Target, a Ppx/GppA phosphatase C-terminal domain-containing protein from a Verrucomicrobiota bacterium: MNAQSAREEVLALMQMLEEEPHHVQHVALLAVQLFDALEDLHGLGDHDRLILEAAAMLHDIGWSAAPSGKGHHRESARIIRQHGWQHFSPDSVNLMAEVARYHRKSLPDLEHEDFAALSPAERLRVQQLAAMLRIADGLDRGHQQHIIHLSAKLFPGRIVIHFRSPRPASREIAAATRKADLARAVFQSEIVFAPDPGMQLRAKP

Starting nanobody, numbered sequentially along the chain: DVQLVESGGGLVQPGGSLRLSCAASESTDSTGDMAWYRQGPGEQRELVAVIRPSGKMVYADSVKGRFTISRDNAKNMVYLLMSNLRPEDTAVYYCNRIGYEPWGQGTQVTVSS

Modelled complex:
């Protein structure tokens, strides 16, 4: 499988339908940084990393079908499933669609038909990937790419996500804190956001 | 459910032009994007052109500069003007609202000498 061809295919769809490419590209960057930082926790592989990256790039394309914004996350999943993919298997497309669907609003639930149709292993993969996407999306809430780097430290029952932001990012941290709901549940951990220890912010006068 | 009927396809020589039409059975006053797709022999369906409610037009790189999408909301019509056609443009062309699952029959465009 050629991961570069798969990324080019995702980029092409994003460019046709996405009105805020800088936002979704940045969310993808943050999501994969979080994926890498939490590798010891989730144990997922390179293909799951690619699925997360793809879902992040496409998570908002549903605005193309729902310009009011209502239900755009469900429309993103629909568009992903409708698209004629060359470099993703049907199973991978279903995972991408579900991860994009759960980037906001309700958590994955067996009452949701498409989620329930997945195997138990696939459902866990969706929950873990969507948990990271929800946080990454919240960290660019302002669509200004203020958060530029993530790392993490893992403690028993607690994950400390360190962020680097040259500019104040309180809105983004508040949004990511609210959107850490799935991560707290699936990783059974408290989620704490703190500035990167090597980063100095300008002191108040 | 909106029914979409594509027309205007045909056989054309390389370098020629065609204008495809998409008639909707009901109003397309939708605030969502409308699009043209195509599916070549043995290929997956691909997104070719999009027109947003704002009137903004977006094109796949393979057709940029040669194809023009347009919309007439009063007539419930969407058009695709194709110019300087090439053999690789040979496909069944479909019109649809982005995200809408039912597809029309499409219209065949064949470019050959």
């Amino acid at each position: 499988m050629n991961a570069q061809s798969a990324r080019e295919e995702v980029l092409a769809l994003m460019q046709m339908l996405e009105e805020e490419p800088h936002h979704v590209q940045h969310v993808a960057l943050l999501a994969v940084q979080l994926f890498d930082a939490l590798e010891d926790l989730h144990g997922l592989g390179d293909h799951d990393r690619l699925i997360l990256e793809a879902a992040a790039m496409l998570h908002d394309i549903g605005w193309s079908a729902a310009p009011s914004g209502k239900g755009h996350h469900r429309e993103s999943a629909r568009i992903i499933r409708q698209h004629g993919w060359q470099h993703f298997s049907p199973d991978s497309v279903n995972l991408m669609a579900e991860v994009a669907r759960y980037h906001r609003k309700s958590l994955p639930d067996l009452e949701h038909e498409d989620f329930a149709a997945l195997s138990p292993a696939e459902r866990l993969r969706v929950q873990q990937l969507a948990a990271m996407l929800r946080i990454a999306d919240g960290l660019d809430r302002g669509h200004q790419q203020h958060i530029i780097h993530l790392s993490a430290k893992l403690f028993p029952g607690r994950i400390v996500i360190h962020f680097r932001s040259p500019r104040p990012a309180s809105r983004e941290i508040a949004a990511a804190t609210r959107k850490a709901d799935l991560a707290r549940a699936v990783f059974q951990s408290e989620i704490v956001f703190a500035p990167d220890p090597g980063m100095q912010l300008r002191a108040k006068p | 459910d909106v029914q979409l009927v594509e027309s205007g396809g045909g056989l054309v020589q390389p370098g020629g032009s065609l204008r495809l039409s998409c008639a909707a059975s009901e109003s397309t006053d939708s605030t969502g994007d409308m699009a043209w797709y195509r599916q070549g022999p043995g290929e997956q369906r691909e997104l070719v052109a999009v027109i947003r409610p704002s009137g903004k037009m977006v094109y796949a790189d393979s057709v940029k500069g040669r194809f023009t999408i347009s919309r007439d909301n009063a007539k419930n019509m969407v058009y695709l003007l194709m110019s300087n056609l090439r053999p690789e443009d040979t496909a069944v062309y479909y019109c649809n609202r982005i995200g809408y699952e039912p597809w029309g029959q499409g219209t065949q465009v064949t470019v050959s000498s």

The site comprised the target's helical residues L13, Q15–L17, S64, A65, E75, R78, I79 and Q82, and loop residues E18, E19, P67 and G84–Q86. All structures and binding outcomes here were computed, not measured.

At the start, the binder's L47, V50, V58 and I98 covered target M16, L17 and I79, and its Q44 lay against target G84. Binder R52 and E101 formed salt bridges with target E19 and R78, respectively. Each variant was compared with the parent, the best design at that point.

Following G32W in CDR1, the complex was predicted to be much less stable. The glycine had grazed target S64 and P67, whereas the tryptophan rested against P67. That added contact did not explain the loss.

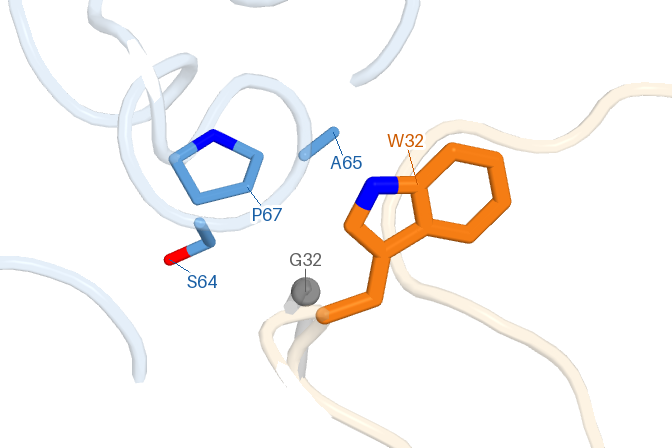
G32W near target S64, A65 and P67, with the old side chain gray, the new one orange and target residues blue. Dashes in these pictures mark polar contacts in a single prediction; the discussion ignores those that don't recur across predictions.

With D33V in CDR1 and G99A in CDR3, the interface was predicted to bind better. V33 gave up the aspartate's hydrogen bond to target S64 but kept the packing and backbone pairing. Unlike the loosely engaged glycine, A99 nestled against target I79 and hydrogen-bonded through its backbone to Q82, replacing a bond from binder Y100. Binder R52 also gained a hydrogen bond to target S64. Less buried charge or better packing may have helped, and the pair was carried forward.

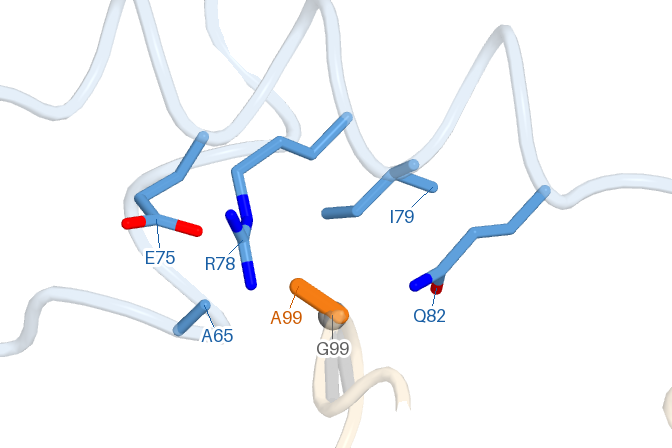
G99A beside target E75, R78, I79 and Q82.

The G32Y, V33S, A99G variant's predicted grip was much looser than before. Y32 reached target P67 and S33 kept the contacts with S64, but G99 lost the alanine's hold on I79 and Q82. Binder R52 also let go of target S64. No single mutation could be blamed.

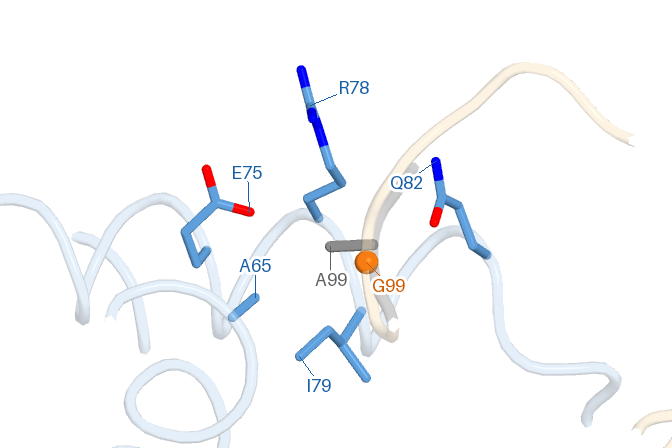
A99G beside target E75, R78, I79 and Q82.

Following G32S and the CDR2 mutation R52Y, the modelled complex was much less stable. S32 made no lasting contact. The arginine had bonded to target E19, S64 and the L17 backbone. Tyrosine bonded to the M16 and L17 backbone and still touched E19, but lost the salt bridge and the S64 bond, plausibly the main cost.

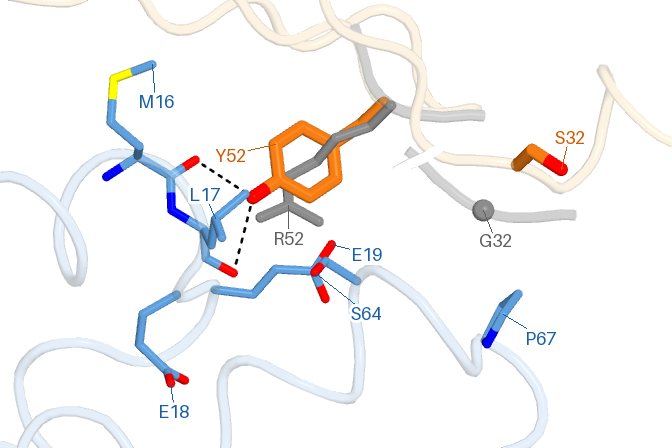
R52Y and G32S with target M16, L17, E19, S64 and P67.

For the variant with V58L in CDR2 and Y100F in CDR3, predicted binding was much worse. Valine had sat against target M16, which leucine only brushed, suggesting a poorer fit. Both aromatic residues at binder position 100 merely skimmed target Q82.

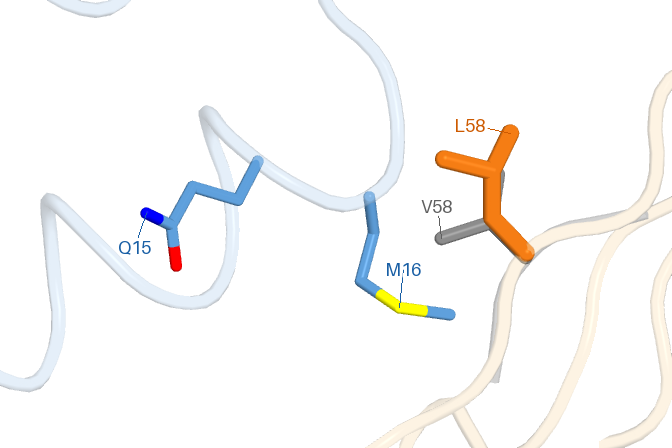
V58L beside target Q15 and M16.

The T31N, R52A, Y100F variant's computed grip was much looser, and it could not be placed reliably on the target. T31 in CDR1 and Y100 had been marginal contacts, so removing the arginine that bonded to target L17, E19 and S64 seemed the likeliest cause.

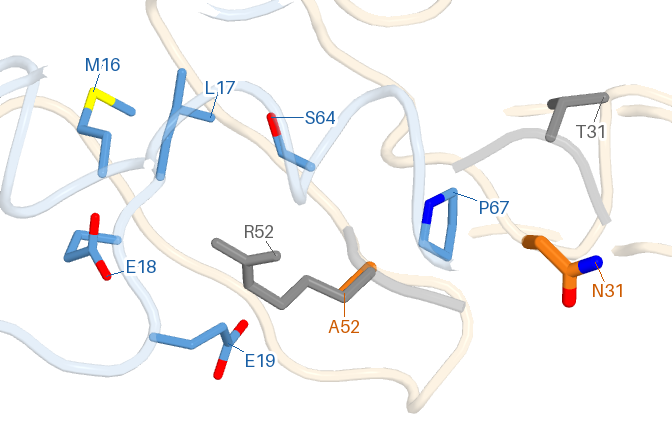
R52A and T31N with target L17, E19, S64 and P67.

Following S30G, G32L and V33I, all in CDR1, the complex was predicted to be much less stable. G30 and L32 lost their predecessors' faint contact with target P67. I33 still touched target S64 but lacked the backbone pairing, and binder R52 lost its S64 bond too. The larger side chains may have displaced the loop.

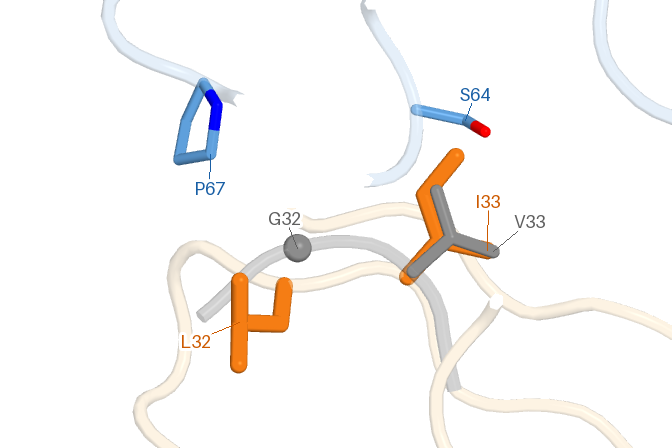
V33I and G32L with target S64 and P67.

With T31I alone, the interface was predicted to bind much worse. Threonine had lightly touched target A65 and P67, while isoleucine found no stable partner. Binder R52 again lost its bond to target S64, so the effect may have been indirect, through the shape of CDR1.

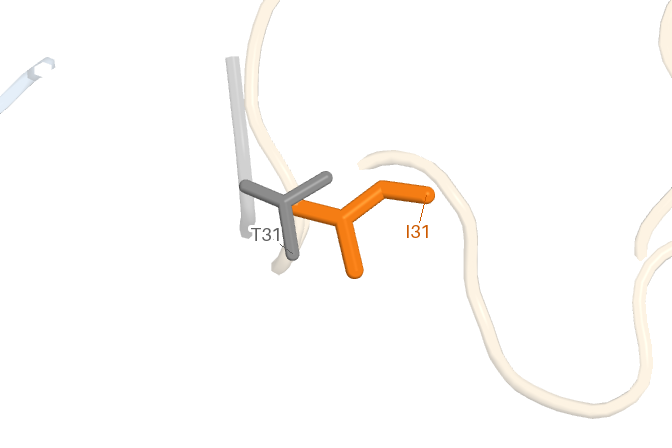
T31I, with no target residue close enough to be drawn.

The G32L, A99P, Y100F variant's expected grip was much looser, with no dependable binding pose. A99 had engaged target I79 and Q82. Proline lacks an amide hydrogen and restricts the backbone, so it may have distorted CDR3, though its effect was not isolated.

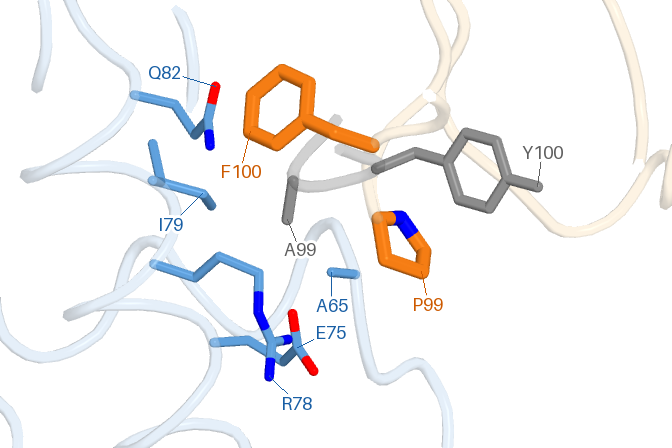
A99P and Y100F with target E75, R78, I79 and Q82.

Following V58I and Y59L in CDR2, together with Y100V, the modelled complex was much less stable. I58 stayed against target M16, and binder A60 joined it. L59 and V100 remained as peripheral as the tyrosines. Binder R52 lost its bond to target S64, but the contacts otherwise explained little.

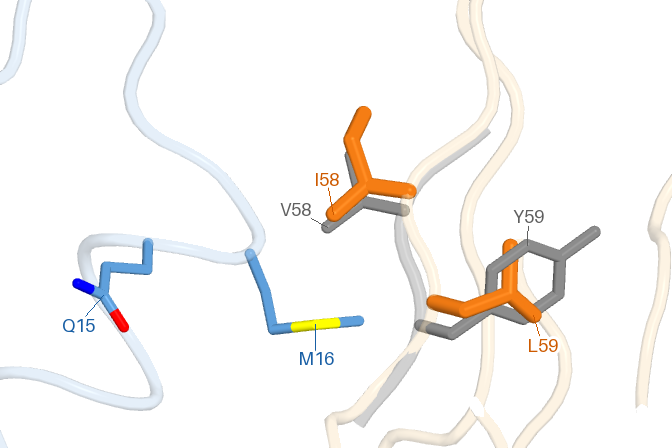
V58I and Y59L beside target Q15 and M16.

For G32W, now on the parent carrying V33 and A99, the interface was predicted to bind better. W32 made no persistent contact where glycine had grazed target S64 and P67, although binder E101 gained packing with target R78. The contacts did not explain the reversal from the earlier attempt, which suggested a dependence on the surrounding sequence. W32 was kept.

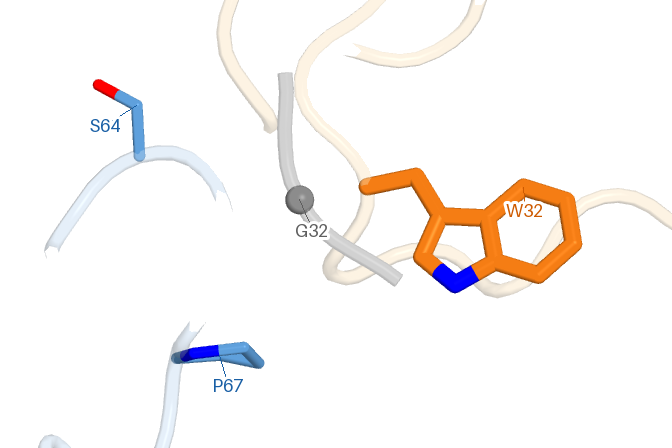
G32W near target S64 and P67.

With D29V in CDR1 and R97M and Y100R in CDR3, the predicted grip was tighter than before. Binder position 29 stayed off the target, and position 97 still only brushed target A65. Where tyrosine had skimmed target Q82, R100 formed a salt bridge with E75 and a hydrogen bond to the A65 backbone, despite the like charge of R78 nearby.

The loop's other contacts shifted too. The backbones of binder I98 and A99 bonded to target R78, A99 lost its I79 packing and Q82 bond, and binder E101 left R78. Binder W32 settled against target P67. R100 seemed the likeliest contributor, but was not tested alone, and all three mutations entered the parent.

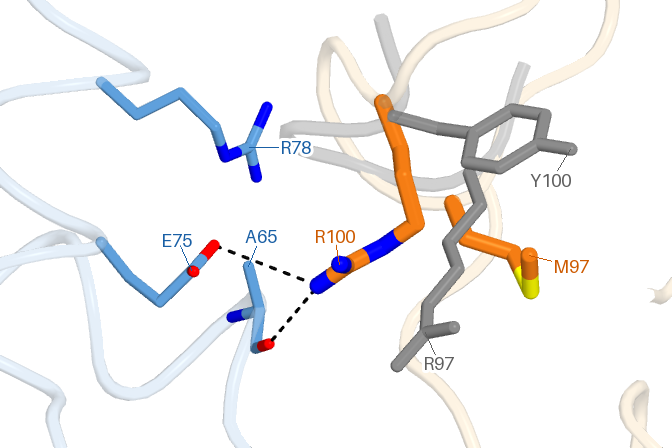
Y100R and R97M with target A65, E75 and R78.

Following R52K, the complex was predicted to be less stable. Lysine preserved the salt bridge with target E19 but lost the hydrogen bonds to S64 and the L17 backbone. Charge alone apparently could not replace arginine's branched array of hydrogen-bond donors.

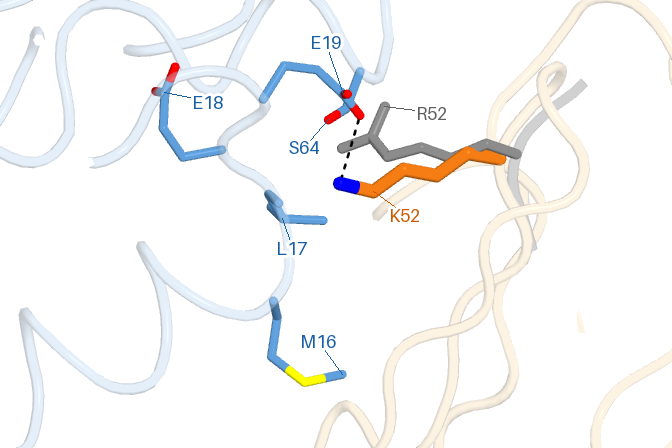
R52K with target L17, E19 and S64.

For the A99G variant, the modelled interface bound worse. The backbone bond to target R78 survived, but the packing against Q82 went with the methyl group. Glycine may also have made CDR3 more flexible.

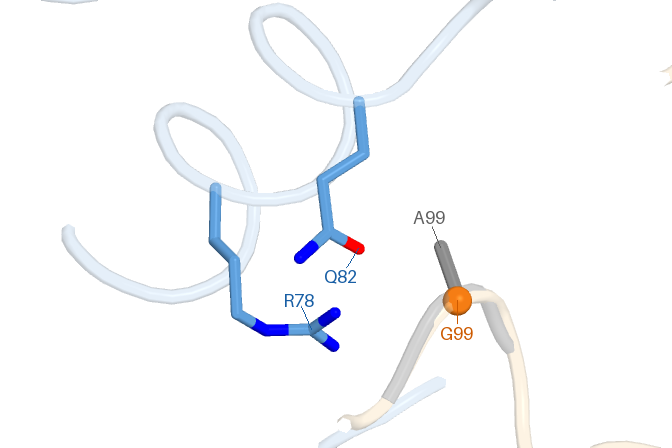
A99G beside target R78 and Q82.

The grip of the CDR3 variant I98L, R100H was predicted to be much looser. L98 kept target L17, A65 and R78 but exchanged I79 for S64. H100 touched and hydrogen-bonded to target R78, abandoning the arginine's bonds to E75 and A65. Relieving the like-charge contact apparently did not offset these losses.

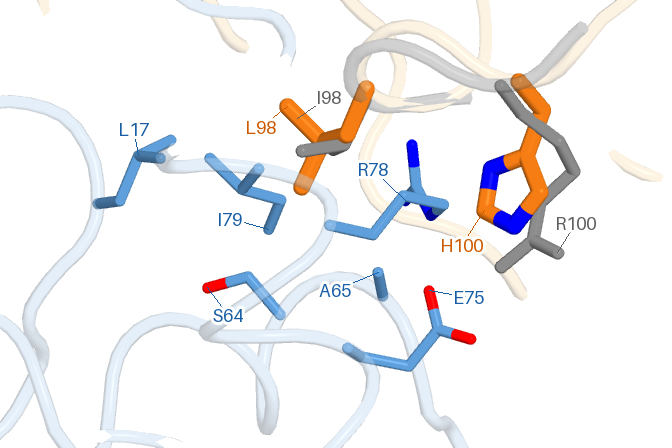
I98L and R100H with target L17, A65, E75, R78 and I79.

Following W32Y and A99G, the computed complex was less stable. Tyrosine lay against target P67 as tryptophan had, while G99 again lost the Q82 packing. Binder I98 lost its backbone bond to target R78, and binder E101 gained a hydrogen bond to Q82. Since A99G alone had also been unfavorable, the tyrosine's effect remained unclear.

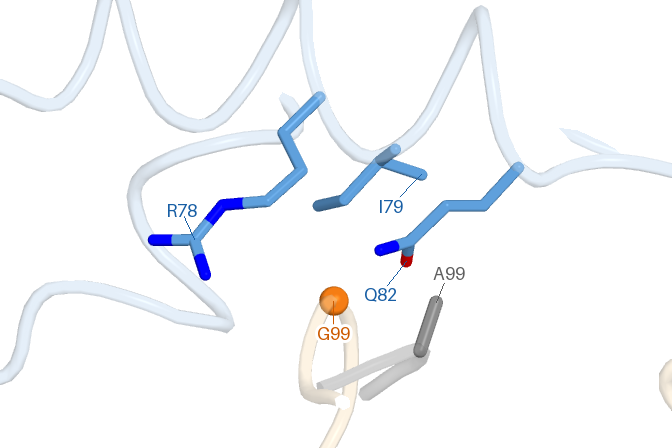
A99G beside target R78, I79 and Q82.

With V33I and R52I, predicted binding was much worse, and no trustworthy pose emerged. V33 had rested against target S64. Isoleucine at binder position 52 could supply none of the arginine's polar bonds to target L17, E19 and S64, which probably mattered, although I33 may have contributed.

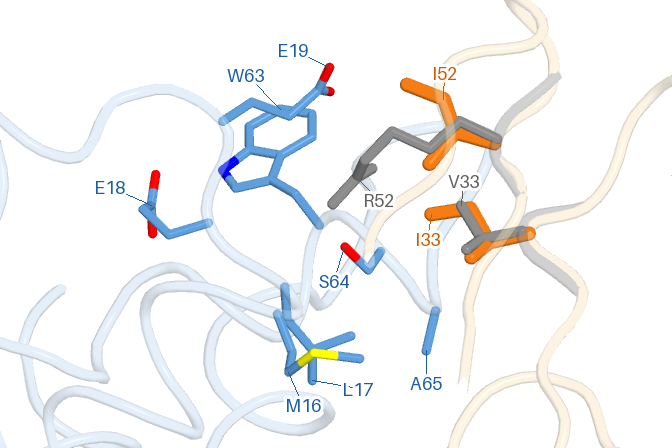
R52I and V33I, with the variant laid onto the earlier design's pose, near target L17, E19 and S64.

The A99N variant's modelled grip was looser than before. Like alanine, asparagine touched target Q82 and bonded through its backbone to R78, so the contacts did not explain the drop. Its larger polar side chain may have been costly to bury without a new hydrogen bond.

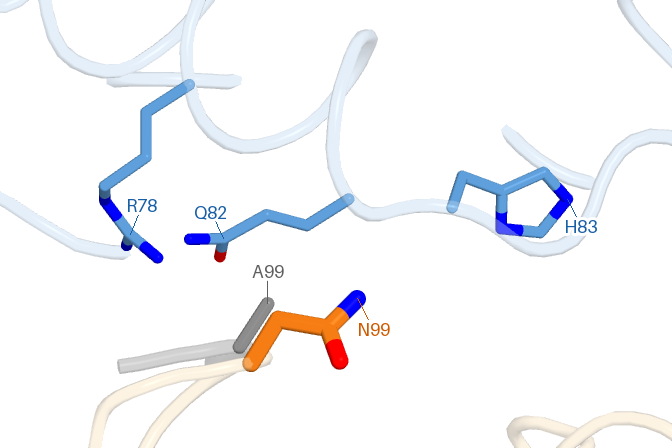
A99N beside target R78, Q82 and H83.

The best design carried D29V, G32W, D33V, R97M, G99A and Y100R. It was predicted to bind far better than the start, with a confidently modelled interface.

Final nanobody: DVQLVESGGGLVQPGGSLRLSCAASESTVSTWVMAWYRQGPGEQRELVAVIRPSGKMVYADSVKGRFTISRDNAKNMVYLLMSNLRPEDTAVYYCNMIAREPWGQGTQVTVSS

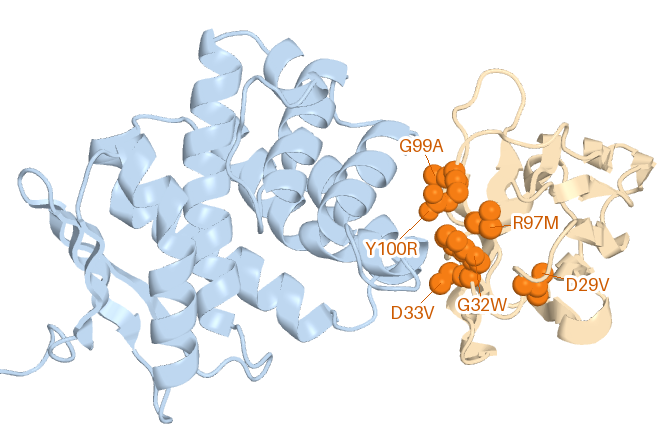
The whole final complex, with the target pale blue, the binder pale orange and side chains that differ from the start as orange spheres.

Overall, the predictions favored a hydrophobic center flanked by arginines. Binder L47, V58 and I98 covered target M16, L17 and I79. Binder R52 joined target E19, L17 and S64, and even lysine fell short there, while binder R100 reached target E75 and A65. Alanine suited binder position 99, beside target R78 and Q82, better than glycine or asparagine. In CDR1, the favored arrangement put V33 against target S64 and W32 against P67, though tryptophan helped only once V33 and A99 were present.

The predictions argued against replacing either arginine or putting isoleucine at binder position 31. More tentatively, because they were only tested in combinations, they also disfavored larger aliphatic side chains at binder positions 33 and 58, leucine at 98 and proline at 99.